# Side-chain replacements in a minibinder against a Loccivirinae hydrolase

Target, a hydrolase from Loccivirinae: MHKKTAAIGTLLASMTMVVGISTNAEAATIRSKAYSVAKAQLGDRYCGGNKKSCGGSVGPNSFDCSGLVQYSYKKAGKYVPRTTQSQFKASKDITVNQRQLGDVIYFSHKGTRDHFHVGIYAGSGYMIHANAGSYYGKKVIKEKISSYWGKNYNADYRRLG

Starting minibinder, 63 residues: MRLADLPEHELDFLLSSRGFDVDDALKNPESAWRKFNAAVAGSPEFEPFASPEEFLRALRRLA

Structure prediction before any mutation:
Amino acid sequence: MHKKTAAIGTLLASMTMVVGISTNAEAATIRSKAYSVAKAQLGDRYCGGNKKSCGGSVGPNSFDCSGLVQYSYKKAGKYVPRTTQSQFKASKDITVNQRQLGDVIYFSHKGTRDHFHVGIYAGSGYMIHANAGSYYGKKVIKEKISSYWGKNYNADYRRLG
Amino acid sequence: MRLADLPEHELDFLLSSRGFDVDDALKNPESAWRKFNAAVAGSPEFEPFASPEEFLRALRRLA
Repeated sequence: MHKKTAAIGTLLASMTMVVGISTNAEAATIRSKAYSVAKAQLGDRYCGGNKKSCGGSVGPNSFDCSGLVQYSYKKAGKYVPRTTQSQFKASKDITVNQRQLGDVIYFSHKGTRDHFHVGIYAGSGYMIHANAGSYYGKKVIKEKISSYWGKNYNADYRRLG
Repeated sequence: MRLADLPEHELDFLLSSRGFDVDDALKNPESAWRKFNAAVAGSPEFEPFASPEEFLRALRRLA
């Protein structure tokens, strides 16, 4: 269902206020939709390095970590940058308690800021991410953050939408 | 840490996080090696790949 805007939103000043209100509600809708898109990709192949041999990294059928985020947000109606590094720079810091479905978690090696991996928050301490590890079959999976990634790496909770 | 010693999946993520195209890197490994070492220079705890040959060996693990 479309979010309503004010009937007279053609004035510059009223467009700014209408956009502000729409933007808050629209951003929450975008995050929730991005989560739903990511959930629909569970089981899809991990494909890193934009390799054609496994179908590419930005969807619709195969993903790397930041490619899944970009695809999910694109389908939800918002452009986000291609790489983990550029996505992190474009995101806003949030606390663990502020996280909502569709928020993102950027991981770096302890003692660094190398942000080499990202997942999409899936509620209840879980994330959906395109995982390169062969143990789970190199694919988009849902994983409890605290069991491996949050335990072994720095985890930065961020908001894109 | 030595980038040459990263587990395969961590190297894959790191390359992907920097937007590297593995197919293109395999075509031009010396150029890609220089670009990759420059892209990770902001993480001084990383010891970069010492040579194009070392980088190429790592890329082949991902193929």

In the starting complex, the binder's first helix lay across the site, with its Phe13 among target Tyr46, Cys65, Phe116, His117, Asn131, Ala132 and Trp149. Other binder segments reached the target loops around Gly49 and Lys51 and from His109 to Asp114. All structures and binding effects described here were predicted by computation, and none is an experimental finding. Each variant was made from the running best and compared with it.

## The end of helix 1 and the binder loops

Ser16Asp/Arg18Gln had a strongly negative predicted effect. Binder Ser16 had hydrogen-bonded to the backbone of target Gly49 and rested against Asp64, while Arg18 had reached target Gln85 and the Asp114 backbone. The variant could not be placed reliably. A carboxylate beside Asp64 may have been repelled, but the loss of the arginine could also have mattered.

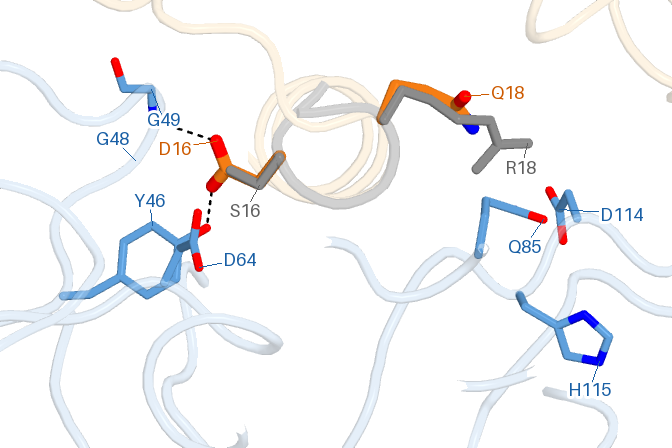
Ser16Asp/Arg18Gln near target Gly49, Asp64, Gln85 and Asp114, with old side chains gray, new ones orange and target residues blue. Dashes in these pictures mark polar contacts in a single prediction; the text counts only contacts that most of the models share.

For Gly19Leu, the predicted effect was positive. The binder's loop glycine had only grazed target Thr83, whereas leucine lay against both Arg82 and Thr83, probably covering their nonpolar portions. Elsewhere, binder His9 gained contacts with target Tyr148 and Trp149, although Arg18 lost its own. This variant became the running best.

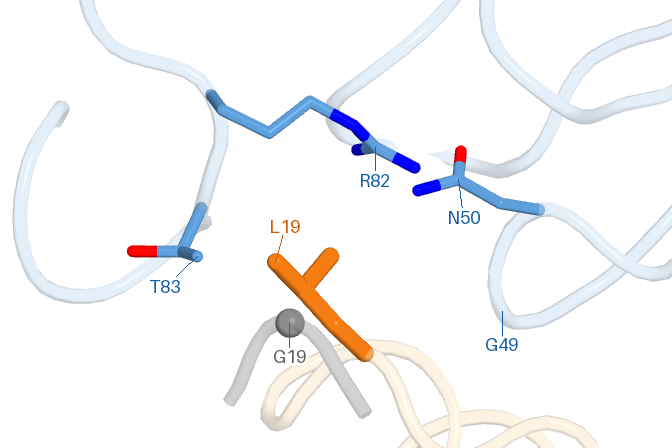
Gly19Leu with target Gly49, Asn50, Arg82 and Thr83.

The predicted effect of Phe46His was strongly negative. Binder Phe46 had rested against target Asp114, and with histidine the model found no dependable binding arrangement. The more polar ring may have supported this loop less well, though that contact alone did not explain so large a change.

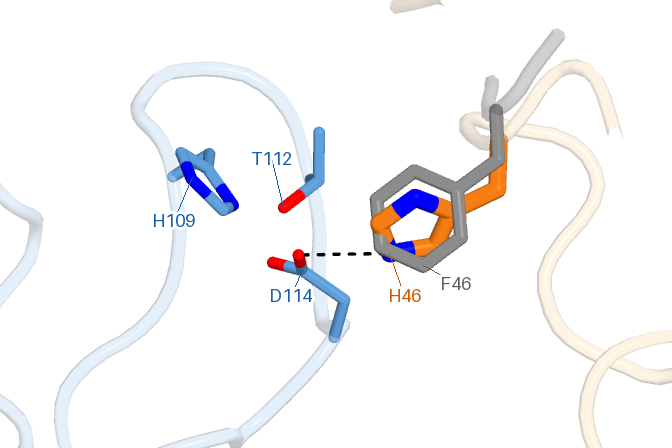
Phe46His with target His109, Thr112 and Asp114.

Leu19Phe also gave a large negative predicted effect, and the binder's position became uncertain. A broad, rigid ring may not have fitted where leucine had met target Arg82 and Thr83.

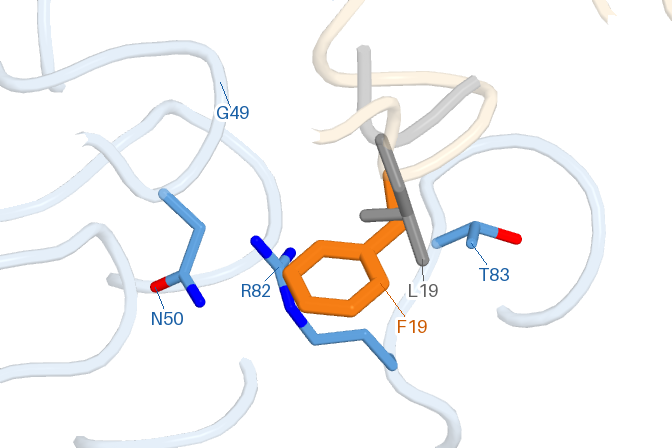
Leu19Phe with target Asn50, Arg82 and Thr83.

## The His109 and Lys51 flanks

With Leu6Ala/Glu10Pro, the predicted effect was sharply negative. Binder Leu6 had only skimmed target His109, but Glu10 had hydrogen-bonded to His109 and Tyr153 and lain against Phe116. No reliable complex emerged. Proline could not supply those bonds and may have distorted helix 1, although its effect was not separated from that of the alanine.

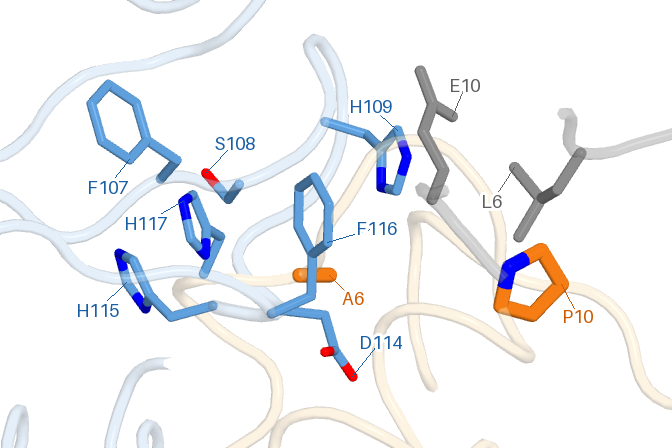
Leu6Ala/Glu10Pro laid onto the earlier design's pose, with target His109, Asp114 and Phe116.

Asp21Glu produced a strongly negative predicted effect. Binder Asp21 had sat against target Lys51, whereas glutamate merely brushed Gly49 and Asn50. Binder Asp23 also lost its hydrogen bond to target Ser53. Since the charge was unchanged, the extra methylene presumably upset the local geometry.

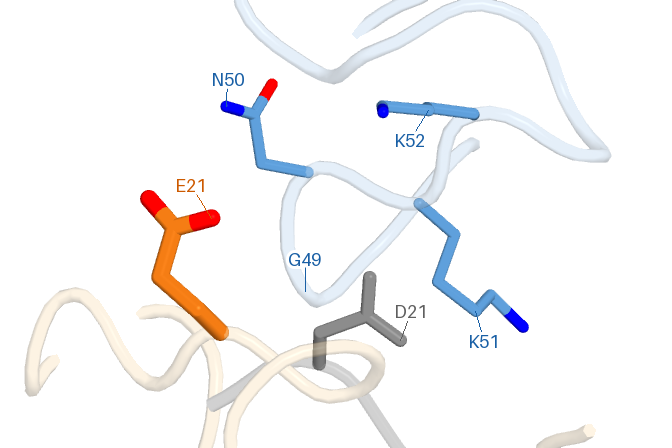
Asp21Glu with target Gly49, Asn50 and Lys51.

For Glu45Arg, the predicted effect was large and negative. Binder Glu45 had contacted target Thr112, and the arginine variant had no trustworthy placement. Reversing the charge near a target loop carrying Lys110 may have been unfavorable, but the contacts did not establish a cause.

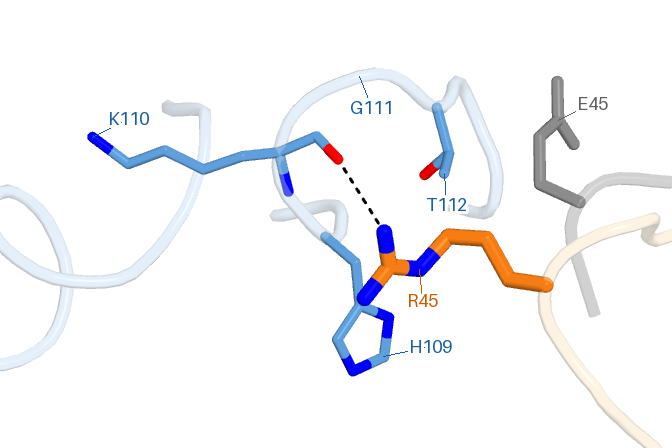
Glu45Arg with target His109, Lys110 and Thr112.

## The aromatic pocket and its surroundings

Phe13His had a positive predicted effect. Histidine kept the phenylalanine's contacts with target Tyr46, Phe116, His117, Asn131, Ala132 and Trp149, giving up only Cys65. It added hydrogen bonds to target His117 and the Ala132 backbone, suggesting that this pocket suited a flat ring able to satisfy polar groups as well. The variant became the running best.

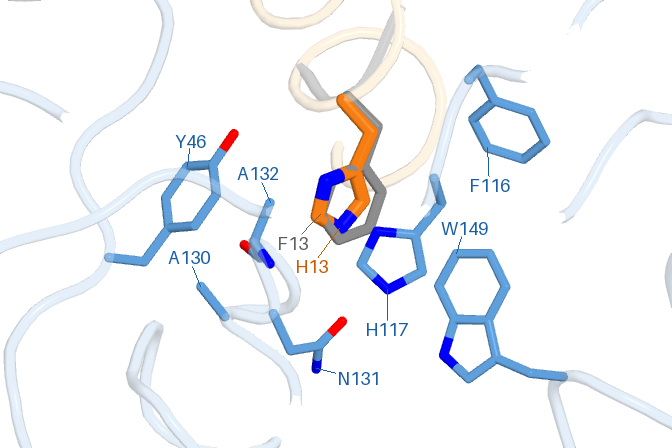
Phe13His with target Tyr46, Phe116, His117, Ala132 and Trp149.

The predicted effect of Ser16Phe was strongly negative. Binder Ser16 had been tucked against target Gly48, hydrogen-bonding to Asp64 and the Gly49 backbone. Phenylalanine removed the hydroxyl and probably crowded this close approach, and the complex could no longer be modelled with confidence.

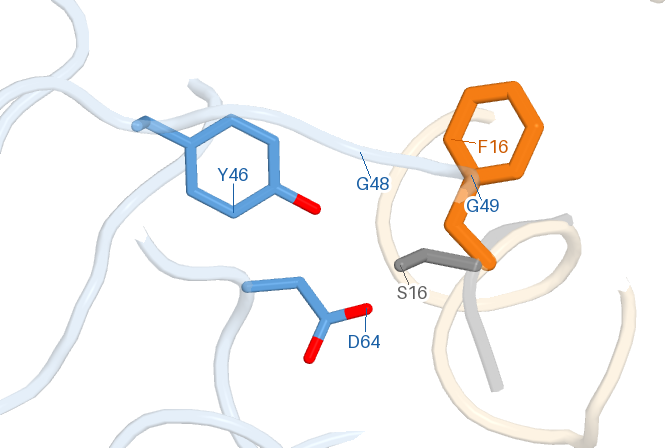
Ser16Phe with target Tyr46, Gly48, Gly49 and Asp64.

Met1Gln/Asp12Phe gave a markedly negative predicted effect. Binder Met1 had leaned on target His109, while Asp12 had formed a hydrogen bond to target Tyr46 and a salt bridge with Lys138. The variant lacked a reliable binding position. Phenylalanine could replace neither polar interaction, a plausible cost, though neither replacement was tested alone.

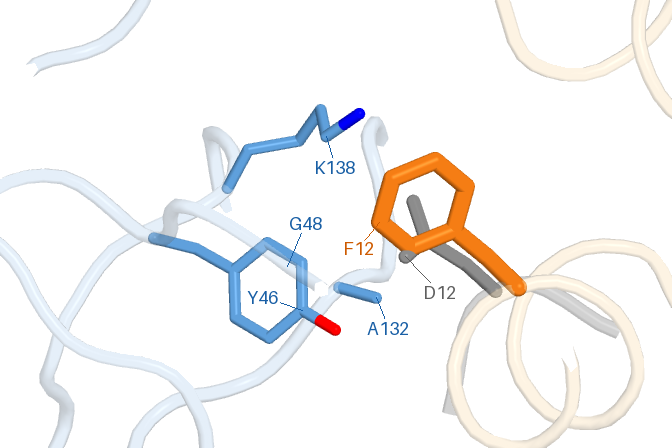
Asp12Phe laid onto the earlier design's pose, with target Tyr46, Ala132 and Lys138.

With Asp23Thr/Glu45Leu, the predicted effect was again strongly negative. Binder Asp23 had made a salt bridge with target Lys51 and a hydrogen bond to Ser53, whereas threonine made no lasting contact, and binder Asp21 also let go of Lys51. Leu45 still touched target Thr112. The visible losses lay mainly around Lys51, but removing the charge at binder position 45 may have contributed.

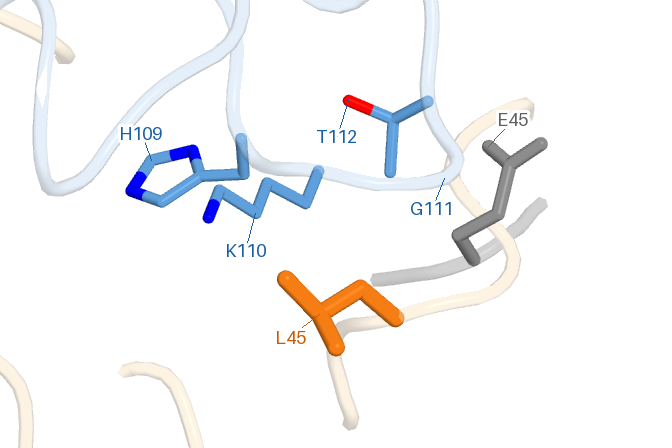
Glu45Leu with target His109, Lys110 and Thr112.

His9Asn had a large negative predicted effect. Binder His9 had lain against target Ala132, Tyr148 and Trp149 and hydrogen-bonded to Tyr148. Asparagine retained only the Ala132 contact. Its small amide apparently could not match the ring's reach toward the aromatic residues.

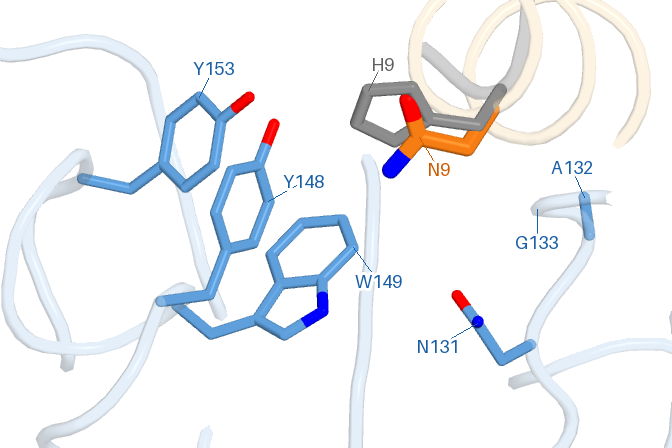
His9Asn with target Ala132, Tyr148 and Trp149.

## Helix 1 and the rim from Arg82 to Phe116

For Pro7His/Ser17Glu, the predicted effect was positive. Binder position 7 made no persistent target contact before or after. Ser17 had touched only target Phe116, whereas glutamate also reached Cys65 and Thr84 and hydrogen-bonded to Ser66 and to the side chain and backbone of Thr84. These bonds may have outweighed the like charge of nearby target Asp64, although no variant separated the replacements. Both were carried forward in the new running best.

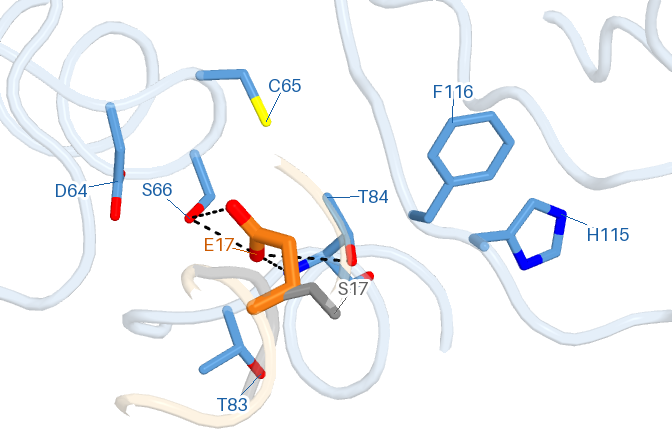
Ser17Glu with target Asp64, Cys65, Ser66, Thr84 and Phe116.

The predicted effect of Glu10Val/Leu19Ile was strongly negative, and the binding mode became uncertain. Binder Glu10 had contacted target His109 and Phe116 and hydrogen-bonded to Tyr153, a bond valine could not make. Isoleucine, branched nearer the backbone than leucine, may have fitted target Arg82 and Thr83 poorly. Either replacement could have been responsible.

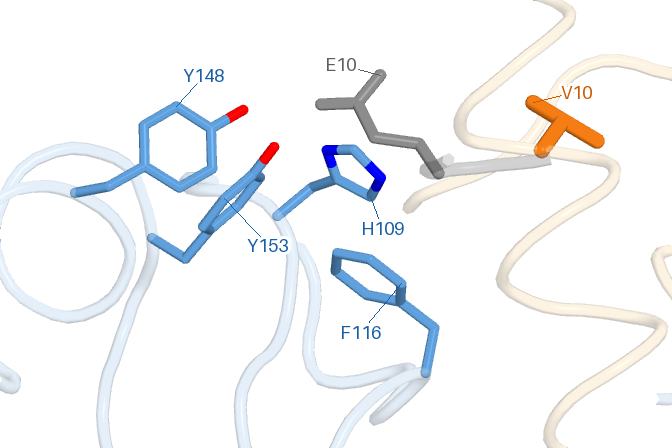
Glu10Val laid onto the earlier design's pose, with target His109, Phe116 and Tyr153.

Leu19Met produced a large negative predicted effect. Methionine left target Arg82 and Thr83 and only grazed Asn50, while binder Glu10 lost contact with target His109. Together with the phenylalanine result, this suggested that leucine's shape mattered beyond its hydrophobicity.

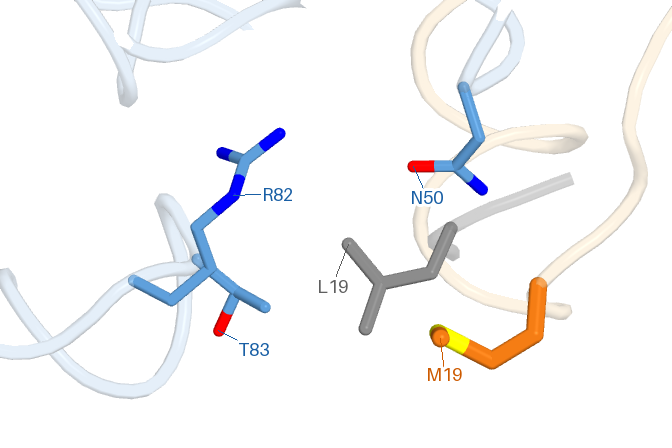
Leu19Met with target Asn50, Arg82 and Thr83.

With His9Leu/Ser16Trp, the predicted effect was sharply negative, and no dependable complex was obtained. The binder gave up both the ring that had bonded to target Tyr148 and the hydroxyl that had bonded to target Gly49 and Asp64. Each position had already proved sensitive alone, so both replacements may have contributed.

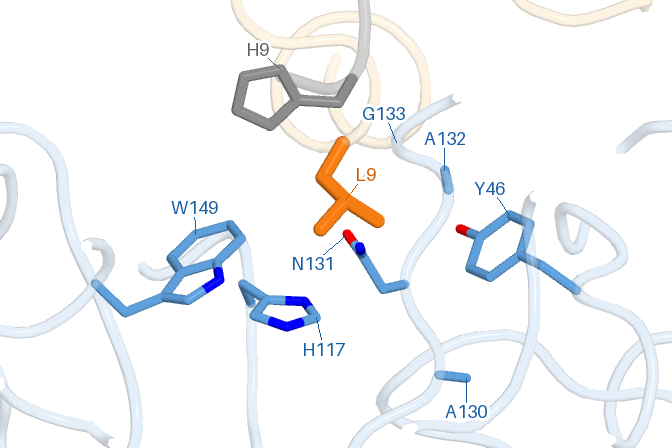
His9Leu with target Asn131, Ala132 and Trp149.

Met1Phe/Leu14Phe had a strongly negative predicted effect. Binder Phe1 still lay against target His109, but Phe14 only skimmed target Phe116 and Asp114, where leucine had sat against Phe116. Despite small gains elsewhere, binder Ser43 lost its hydrogen bond to target Asp114, and His9 lost its packing against Tyr148. The added bulk at either position may have shifted the fit.

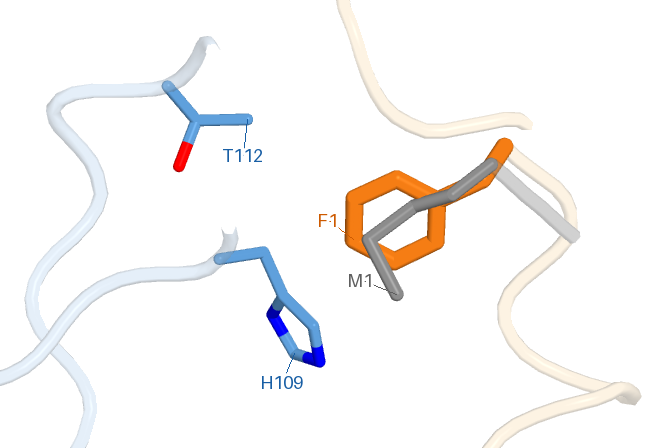
Met1Phe with target His109 and Thr112.

For Arg18Ala/Leu19Ser, the predicted effect was large and negative. Binder Arg18 had by then formed a hydrogen bond to target Gln85 and a salt bridge with Asp114, and Leu19 had covered target Arg82 and Thr83. The variant could not be positioned reliably. Both short side chains probably fell short of these partners, but their separate costs were unknown.

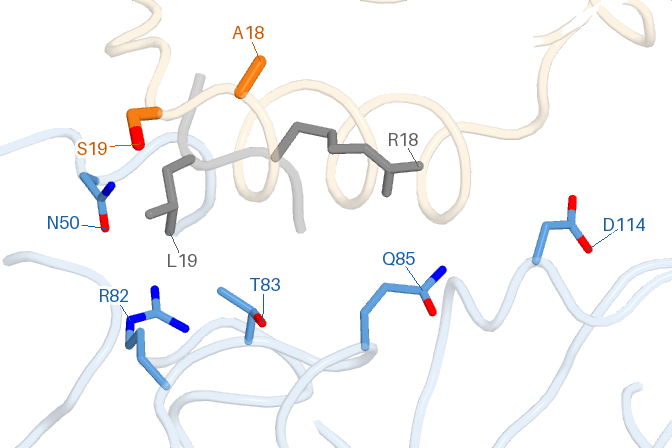
Arg18Ala/Leu19Ser with target Arg82, Thr83, Gln85 and Asp114.

## The interface as a whole

The best design overall carried Pro7His/Phe13His/Ser17Glu/Gly19Leu. Their combined predicted effect relative to the start was strongly positive, and the interface was modelled with confidence.

Final minibinder: MRLADLHEHELDHLLSERLFDVDDALKNPESAWRKFNAAVAGSPEFEPFASPEEFLRALRRLA

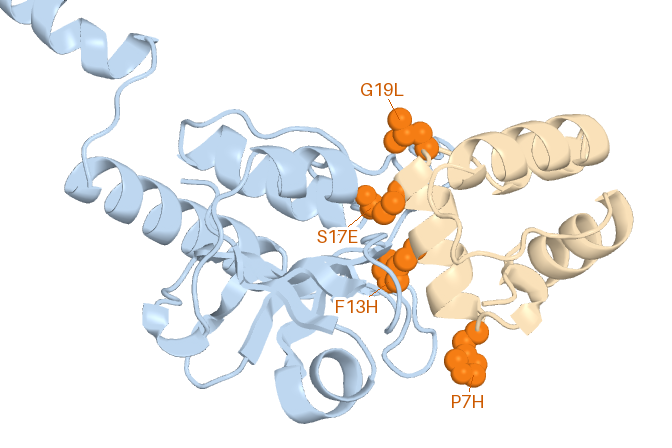
The final complex, with the target pale blue, the binder pale orange and side chains that differ from the start as orange spheres.

The predictions favored an interface carried by the binder's first helix. They preferred histidine at position 13, combining ring contacts with a hydrogen bond to the target Ala132 backbone, and histidine at 9 against target Tyr148 and Trp149. Position 16 suited a small hydroxyl beside target Gly49 and Asp64, and position 19 suited leucine against target Arg82 and Thr83. Glutamate at 17, bonding to target Ser66 and Thr84, was favored in combination with His7.

Around this core, the predictions favored the short carboxylate of binder Asp21 near target Lys51, along with Glu45 and Phe46 by the target's Thr112 and Asp114. Evidence from paired replacements alone supported keeping binder Glu10 for target Tyr153, Asp12 for Tyr46 and Lys138, Leu14 for Phe116, Arg18 for Gln85 and Asp114, and Asp23 for Lys51 and Ser53.

The predictions argued against bulky rings at binder positions 16 and 19, methionine at 19, a small amide at 9, a longer acid at 21, a positive charge at 45 and histidine at 46. Overall, they favored side chains closely matched to this target in length and shape, with their polar partners preserved.